# Designing a minibinder against YtxJ

How can a small protein cover nonpolar side chains that lie right beside positive charges? This site on the bacillithiol system redox-active protein YtxJ, from Flavobacteriales, poses that problem: its largely helical surface mixes valine, isoleucine and methionine with arginine, lysine and other polar residues.

The target, possibly one domain of the protein: MNWKHLTSLADLDKAISASDLGTVVLFKHSTRCSVSRIALKMFEQGWDDSLNDVTAYYLDLLENRPVSAAIGEKLNIEHQSPQMLILKNGHVTHHANHHAIDVNTVKNYL

The starting 75-residue binder: RRVRVAIDVSKADKDAPPSLLVPVDAFLFDRNGMSELTATRRGNTVVARDARGIVFVFRLEGDDRVYIFDVEIPQ

The predicted pose of the binder on its target:
Amino acid sequence: MNWKHLTSLADLDKAISASDLGTVVLFKHSTRCSVSRIALKMFEQGWDDSLNDVTAYYLDLLENRPVSAAIGEKLNIEHQSPQMLILKNGHVTHHANHHAIDVNTVKNYL
Amino acid sequence: RRVRVAIDVSKADKDAPPSLLVPVDAFLFDRNGMSELTATRRGNTVVARDARGIVFVFRLEGDDRVYIFDVEIPQ
Repeated sequence: MNWKHLTSLADLDKAISASDLGTVVLFKHSTRCSVSRIALKMFEQGWDDSLNDVTAYYLDLLENRPVSAAIGEKLNIEHQSPQMLILKNGHVTHHANHHAIDVNTVKNYL
Repeated sequence: RRVRVAIDVSKADKDAPPSLLVPVDAFLFDRNGMSELTATRRGNTVVARDARGIVFVFRLEGDDRVYIFDVEIPQ
């Protein structure tokens, strides 16, 4: 799978706008946490061709605190780490945290 | 029954001697959720034990930070 990276507020605005055209996933990752690294690895391994039209964004939480804060504010979501958000039409249709993150859930929101 | 074991070796010193036992983070996932395993790495081998004393032995291949194994457990 190919990650787009969220490193600015402009990137976040693009991700939200892209959700008007198709399903968008935001994955908030803590690079220093085993639970987050495991969740990310399992998410990537489960990403198959049925998700080719889904746009996936990666957020490094330690490097991009302002973007993480903006996600919570703009999308009205309580921050958790790690966290996966599914966006459609400019809003969160589903989110999952920690070991509840499951890539197969994305298939239910295509 | 099938379970999934995740092993995170990101904090292990890659320059450690191959005979050294190094603690690593390991977790078991089943239908009831996630539980932590007690695990040590020696070279390319990880030995992990659950709270009931069931022992898992894994061989690590390649140079990854996180390894995922699907495991069949009796009963």

Every structure and outcome here reflects a computer model's view of the interface, and none was measured in a laboratory. Each trial makes replacements in the best design so far, called the reference.

## The strands and their connecting loops

Trial 1. What does V66Y, in the binder's seventh strand, do?

Result: Predicted affinity is far lower. V66 rests against target R37, I38 and K41, whereas the tyrosine variant cannot be placed reliably. The ring is probably too bulky for this spot.

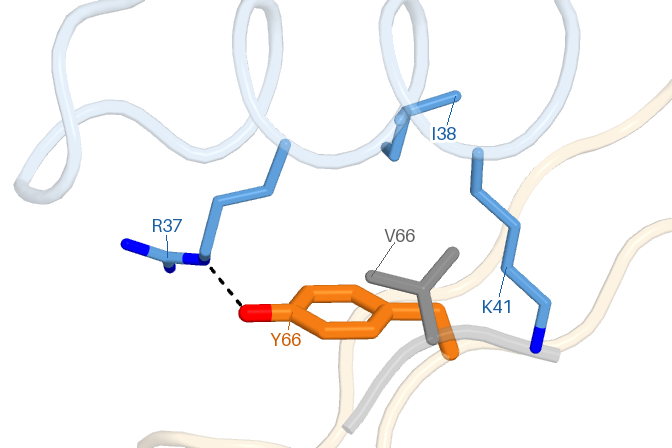
V66Y with target R37, I38 and K41, showing the old side chain in gray, the new in orange and target residues in blue. Each close-up shows one of several predicted models, with close polar atoms joined by dashes; the text goes by what most predictions agree on, which may be fewer bonds.

Trial 2. How does R31E, a charge reversal in a binder loop, fare?

Result: It scores about level with the reference and is not kept. Neither side chain makes lasting contact with the target.

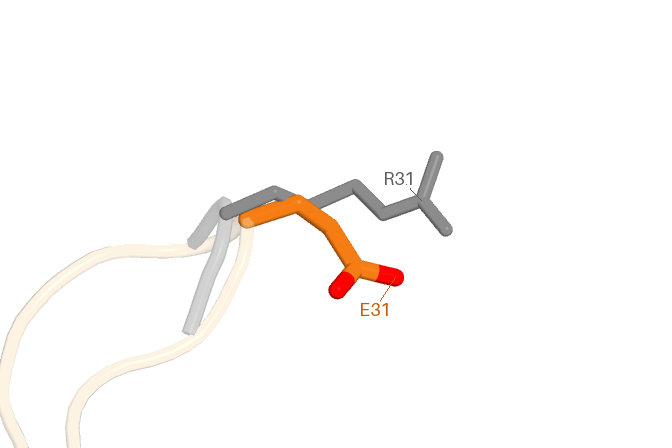
R31E, with no target residue near enough to draw.

Trial 3. What happens when F29Y adds a hydroxyl on the second strand?

Result: Computed binding goes up, making this the reference. F29 lay against target I38 and M42; Y29 lies against M42 and H99 and hydrogen-bonds to the histidine. Binder F27 also reaches H99, although binder D8 loses its hydrogen bond to target S34, and binder D64 its salt bridge to target K41. A ring with a polar tip plausibly suits the boundary between methionine and histidine.

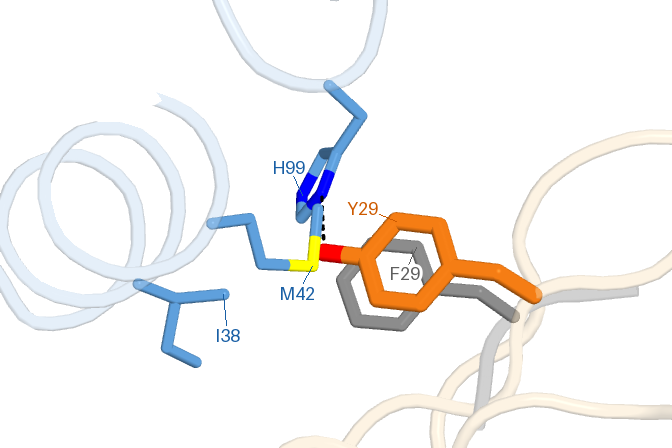
F29Y with target I38, M42 and H99.

Trial 4. Does V5I, on the first strand, matter?

Result: Predicted affinity is essentially unchanged, and valine stays. Neither residue engages the target consistently.

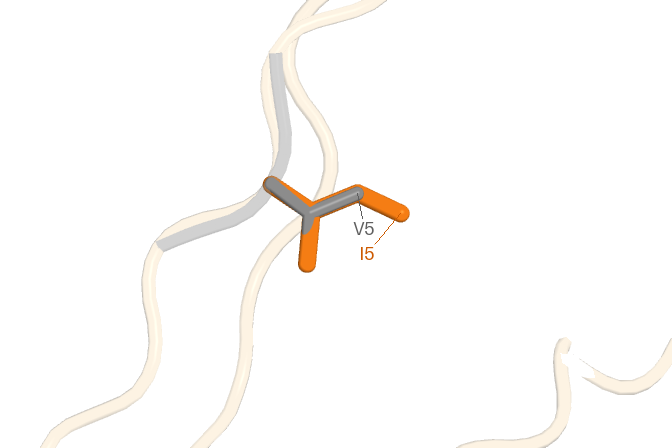
V5I, with no target residue within drawing range.

Trial 5. What if D64N removes a negative charge from a loop?

Result: The score holds roughly steady, so D64 remains. In this reference the aspartate only grazes target K41, and asparagine has no regular partner, so there was perhaps little to lose.

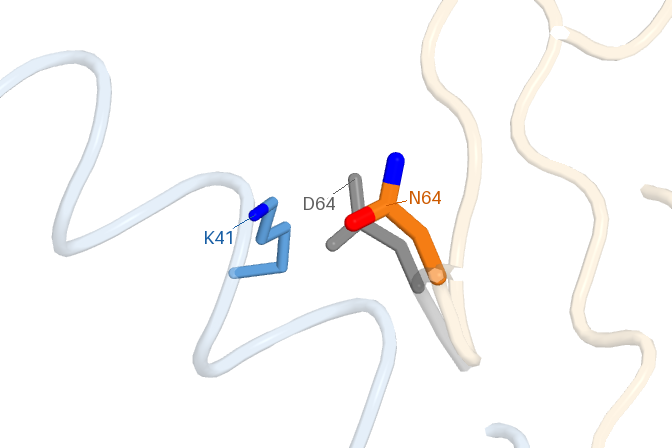
D64N with target K41.

Trial 6. How do D8A on the first strand, D64F in a loop and V66R on the seventh strand act together?

Result: The variant scores far below the reference. It has no dependable binding position, whereas D8 had formed a salt bridge with target R37 and V66 had nestled among target R37, I38 and K41. Removing acids and adding arginine near positive charges may cause repulsion, but no replacement can be singled out.

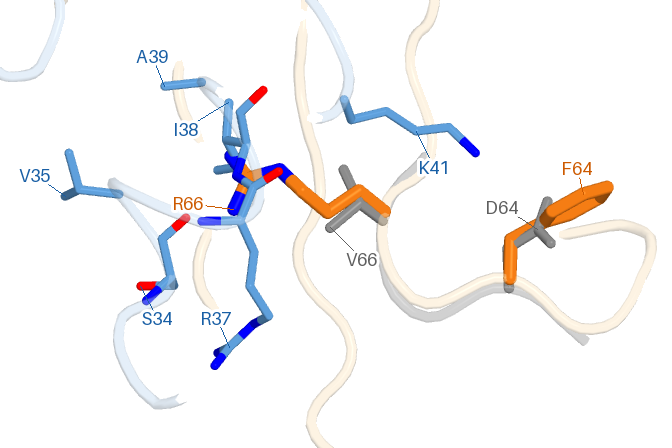
V66R and D64F overlaid on the reference pose, with target residues including R37, I38 and K41.

Trial 7. What comes of the loop replacement R65L?

Result: Computed binding goes down sharply. R65 merely brushes target R37, yet with leucine the binder's placement becomes uncertain. So faint a contact does not explain the drop.

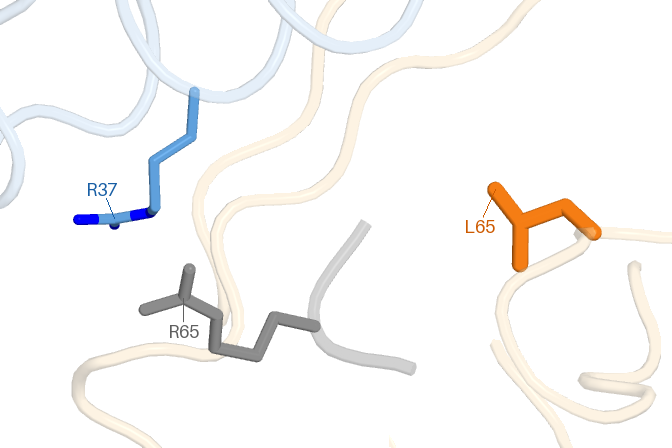
R65L overlaid on the reference pose, with target R37.

Trial 8. What follows when G33N adds a side chain on the third strand?

Result: The variant is superior by the score and becomes the reference. Neither residue steadily touches the target, so the effect may be indirect. Binder F27 and M34 now meet target V35, and binder D8 regains its hydrogen bond to target S34 while leaving I38. Target H99 loses its contact with F27 and its hydrogen bond to binder Y29, suggesting that this bond is dispensable.

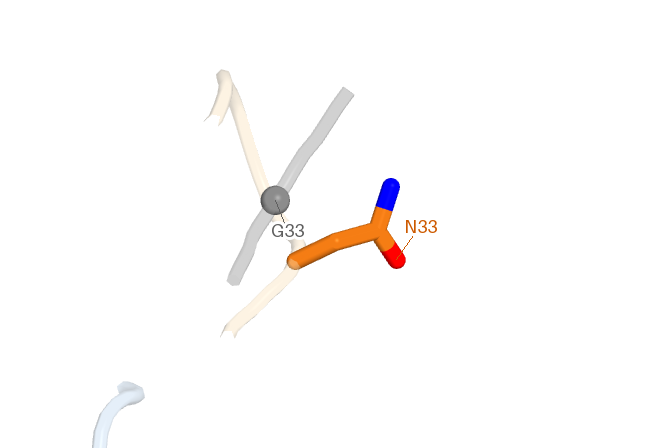
G33N, with no target residue close enough to show.

## Around the target's arginine and lysine

Trial 9. How does the seventh strand respond to I68Y?

Result: Predicted affinity is much lower. I68 sits against target K41 and M42, and the tyrosine variant finds no convincing fit. As at binder position 66, a large ring may crowd the helix.

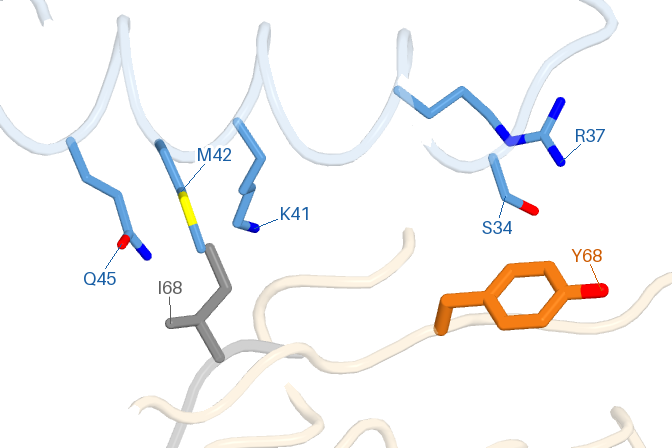
I68Y overlaid on the reference pose, with target S34, R37, K41, M42 and Q45.

Trial 10. What about V9T and R65D in loops, combined with R41L on the fourth strand?

Result: This design scores above the reference, and all three replacements carry forward. R65 had no steady partner, but D65 forms a salt bridge with target R37, while binder S10 stops packing against that arginine. Binder positions 9 and 41 stay out of regular contact. The new charge pairing is a plausible cause, though it is not tested alone.

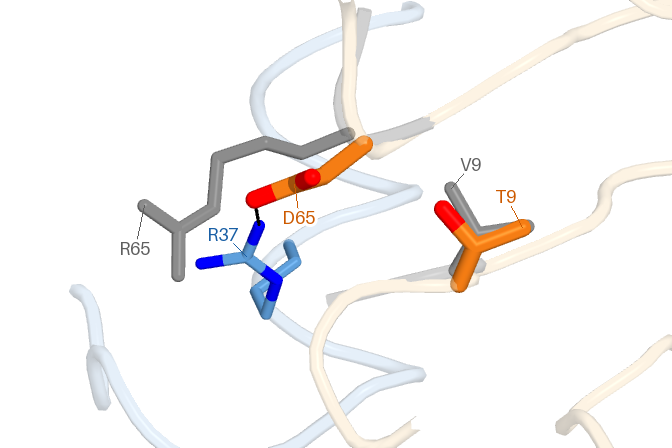
R65D and V9T with target R37.

Trial 11. Where do R4P and D8T on the first strand, plus D64E in a loop, lead?

Result: The combination is far inferior by the score. R4 leaned on target M42, which proline scarcely reaches. T8 still touches target S34 but lacks the aspartate's hydrogen bond to it and salt bridge to R37. Binder D64 again pairs with target K41 in this reference, as does E64, and binder S10 regains packing against R37. The first-strand losses look the likelier cause, especially as proline can distort strands, but the effects are not separated.

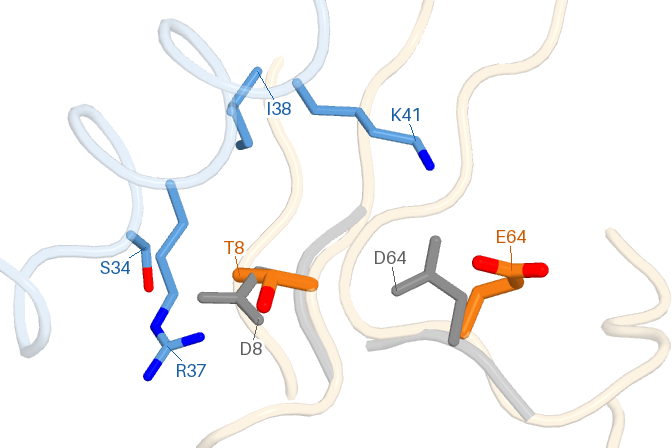
D8T and D64E with target S34, R37, I38 and K41.

## The second and third strands, and the periphery

Trial 12. What happens if Y29F and N33G, on these strands, accompany D64E?

Result: Computed binding goes down steeply. F29 touches target I38, M42 and H99, as Y29 now does, and E64 preserves the salt bridge to target K41. Glycine gives up only N33's glancing touch on H99. These contacts do not account for so large a fall, although two earlier favorable replacements are being undone.

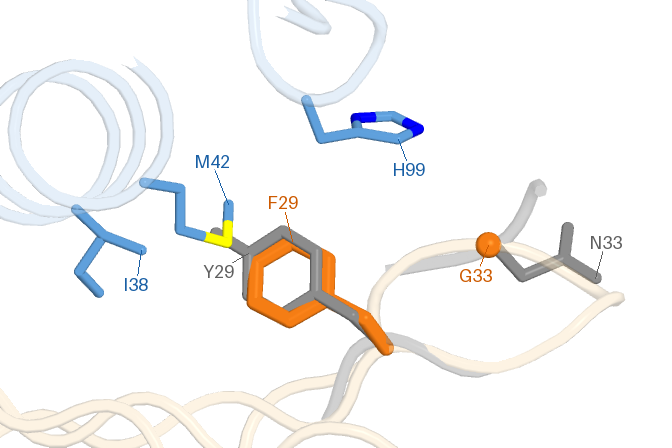
Y29F and N33G with target I38, M42 and H99.

Trial 13. What does D25L, on the second strand, bring?

Result: It scores far below the reference. D25 touches and hydrogen-bonds to target S34, while the leucine variant has no trustworthy placement. Leucine's side chain cannot accept that bond, which may be the reason.

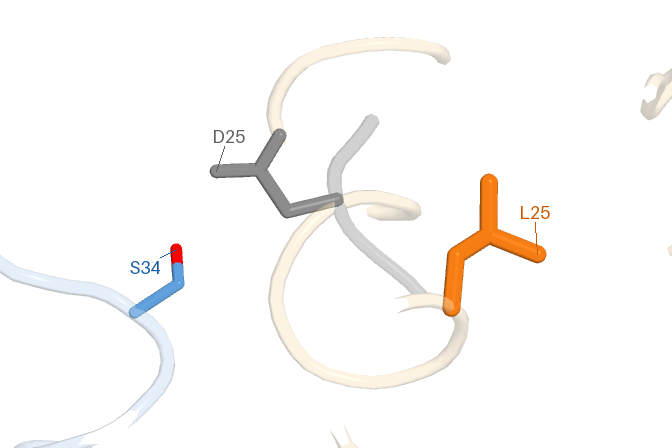
D25L overlaid on the reference pose, with target S34.

Trial 14. How does F27M, further along that strand, compare?

Result: Predicted affinity is lower by a wide margin. F27 covers target S34, V35 and I38, whereas methionine only skims I38. Binder M34 loses target V35 and binder D65 its bridge to target R37, although binder S10 and I68 gain packing against R37 and Q45, respectively. A flexible chain seems a poor substitute for the broad ring.

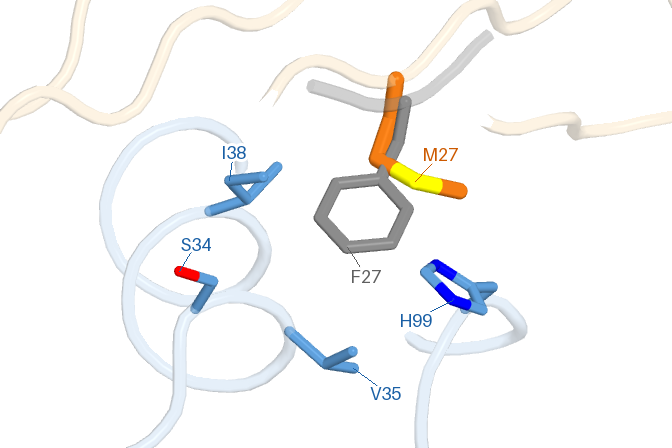
F27M with target S34, V35, I38 and H99.

Trial 15. What is the effect of N33S on the third strand?

Result: By the score, serine is greatly inferior. N33 hardly reaches target H99, yet the variant cannot be positioned with confidence. The contacts leave the preference for asparagine over both glycine and serine unexplained.

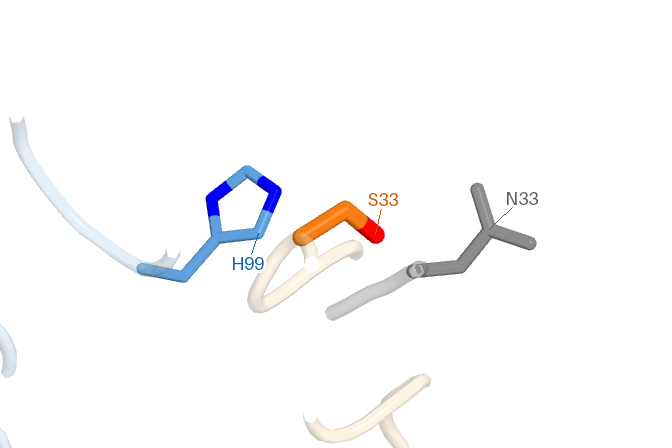
N33S overlaid on the reference pose, with target H99.

Trial 16. What if F27N puts a polar side chain on the second strand?

Result: Computed binding goes far down. The ring's packing against target S34, V35 and I38 shrinks to a faint touch on I38, and binder M34 again loses V35. Together with F27M, this suggests that the ring's size and shape matter.

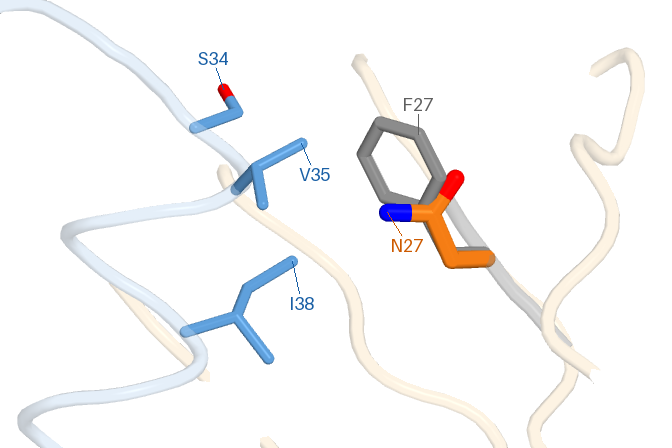
F27N with target S34, V35 and I38.

Trial 17. Does A16Q, in a loop, make a difference?

Result: The two designs score about alike, and A16 stays. Neither residue holds a target contact, though binder Y29 slips away from target H99 in the variant.

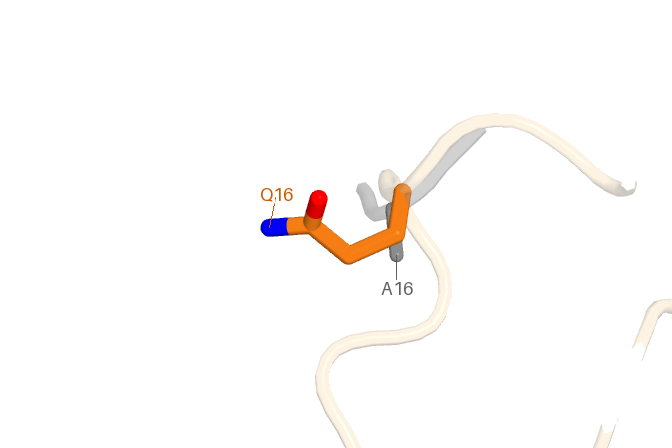
A16Q, with no target residue near enough to appear.

## The whole interface

The best design comes from trial 10 and carries V9T, F29Y, G33N, R41L and R65D. It scores far above the start, and its interface is predicted with confidence.

Its sequence: RRVRVAIDTSKADKDAPPSLLVPVDAFLYDRNNMSELTATLRGNTVVARDARGIVFVFRLEGDDDVYIFDVEIPQ

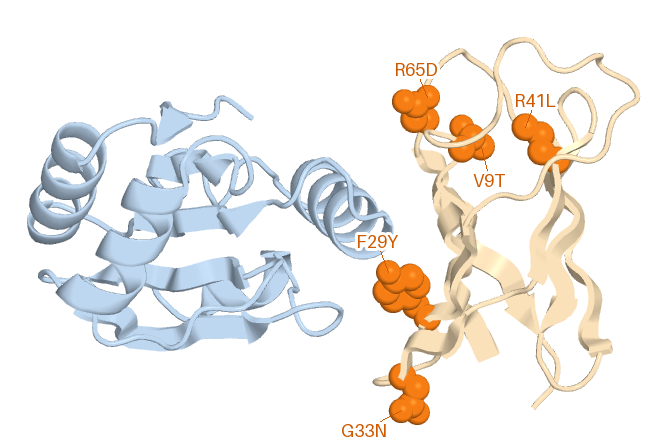
The final complex, with the target pale blue, the binder pale orange and side chains that differ from the start as orange spheres.

The predictions favor a nonpolar center over target V35, I38 and M42. On the binder, that means phenylalanine at 27, tyrosine at 29 and branched aliphatic side chains at 66 and 68, with further packing from R4, A6 and M34. Asparagine is preferred at 33, for unclear reasons.

Around that center, they favor polar and acidic partners: binder D8 and D25 for target S34, binder D8, S10 and D65 for target R37, and, less certainly, binder D64 for target K41. They disfavor tyrosine at binder position 66 or 68, leucine at 25 or 65, serine at 33, loss of the ring at 27, and the tested combinations that remove D8.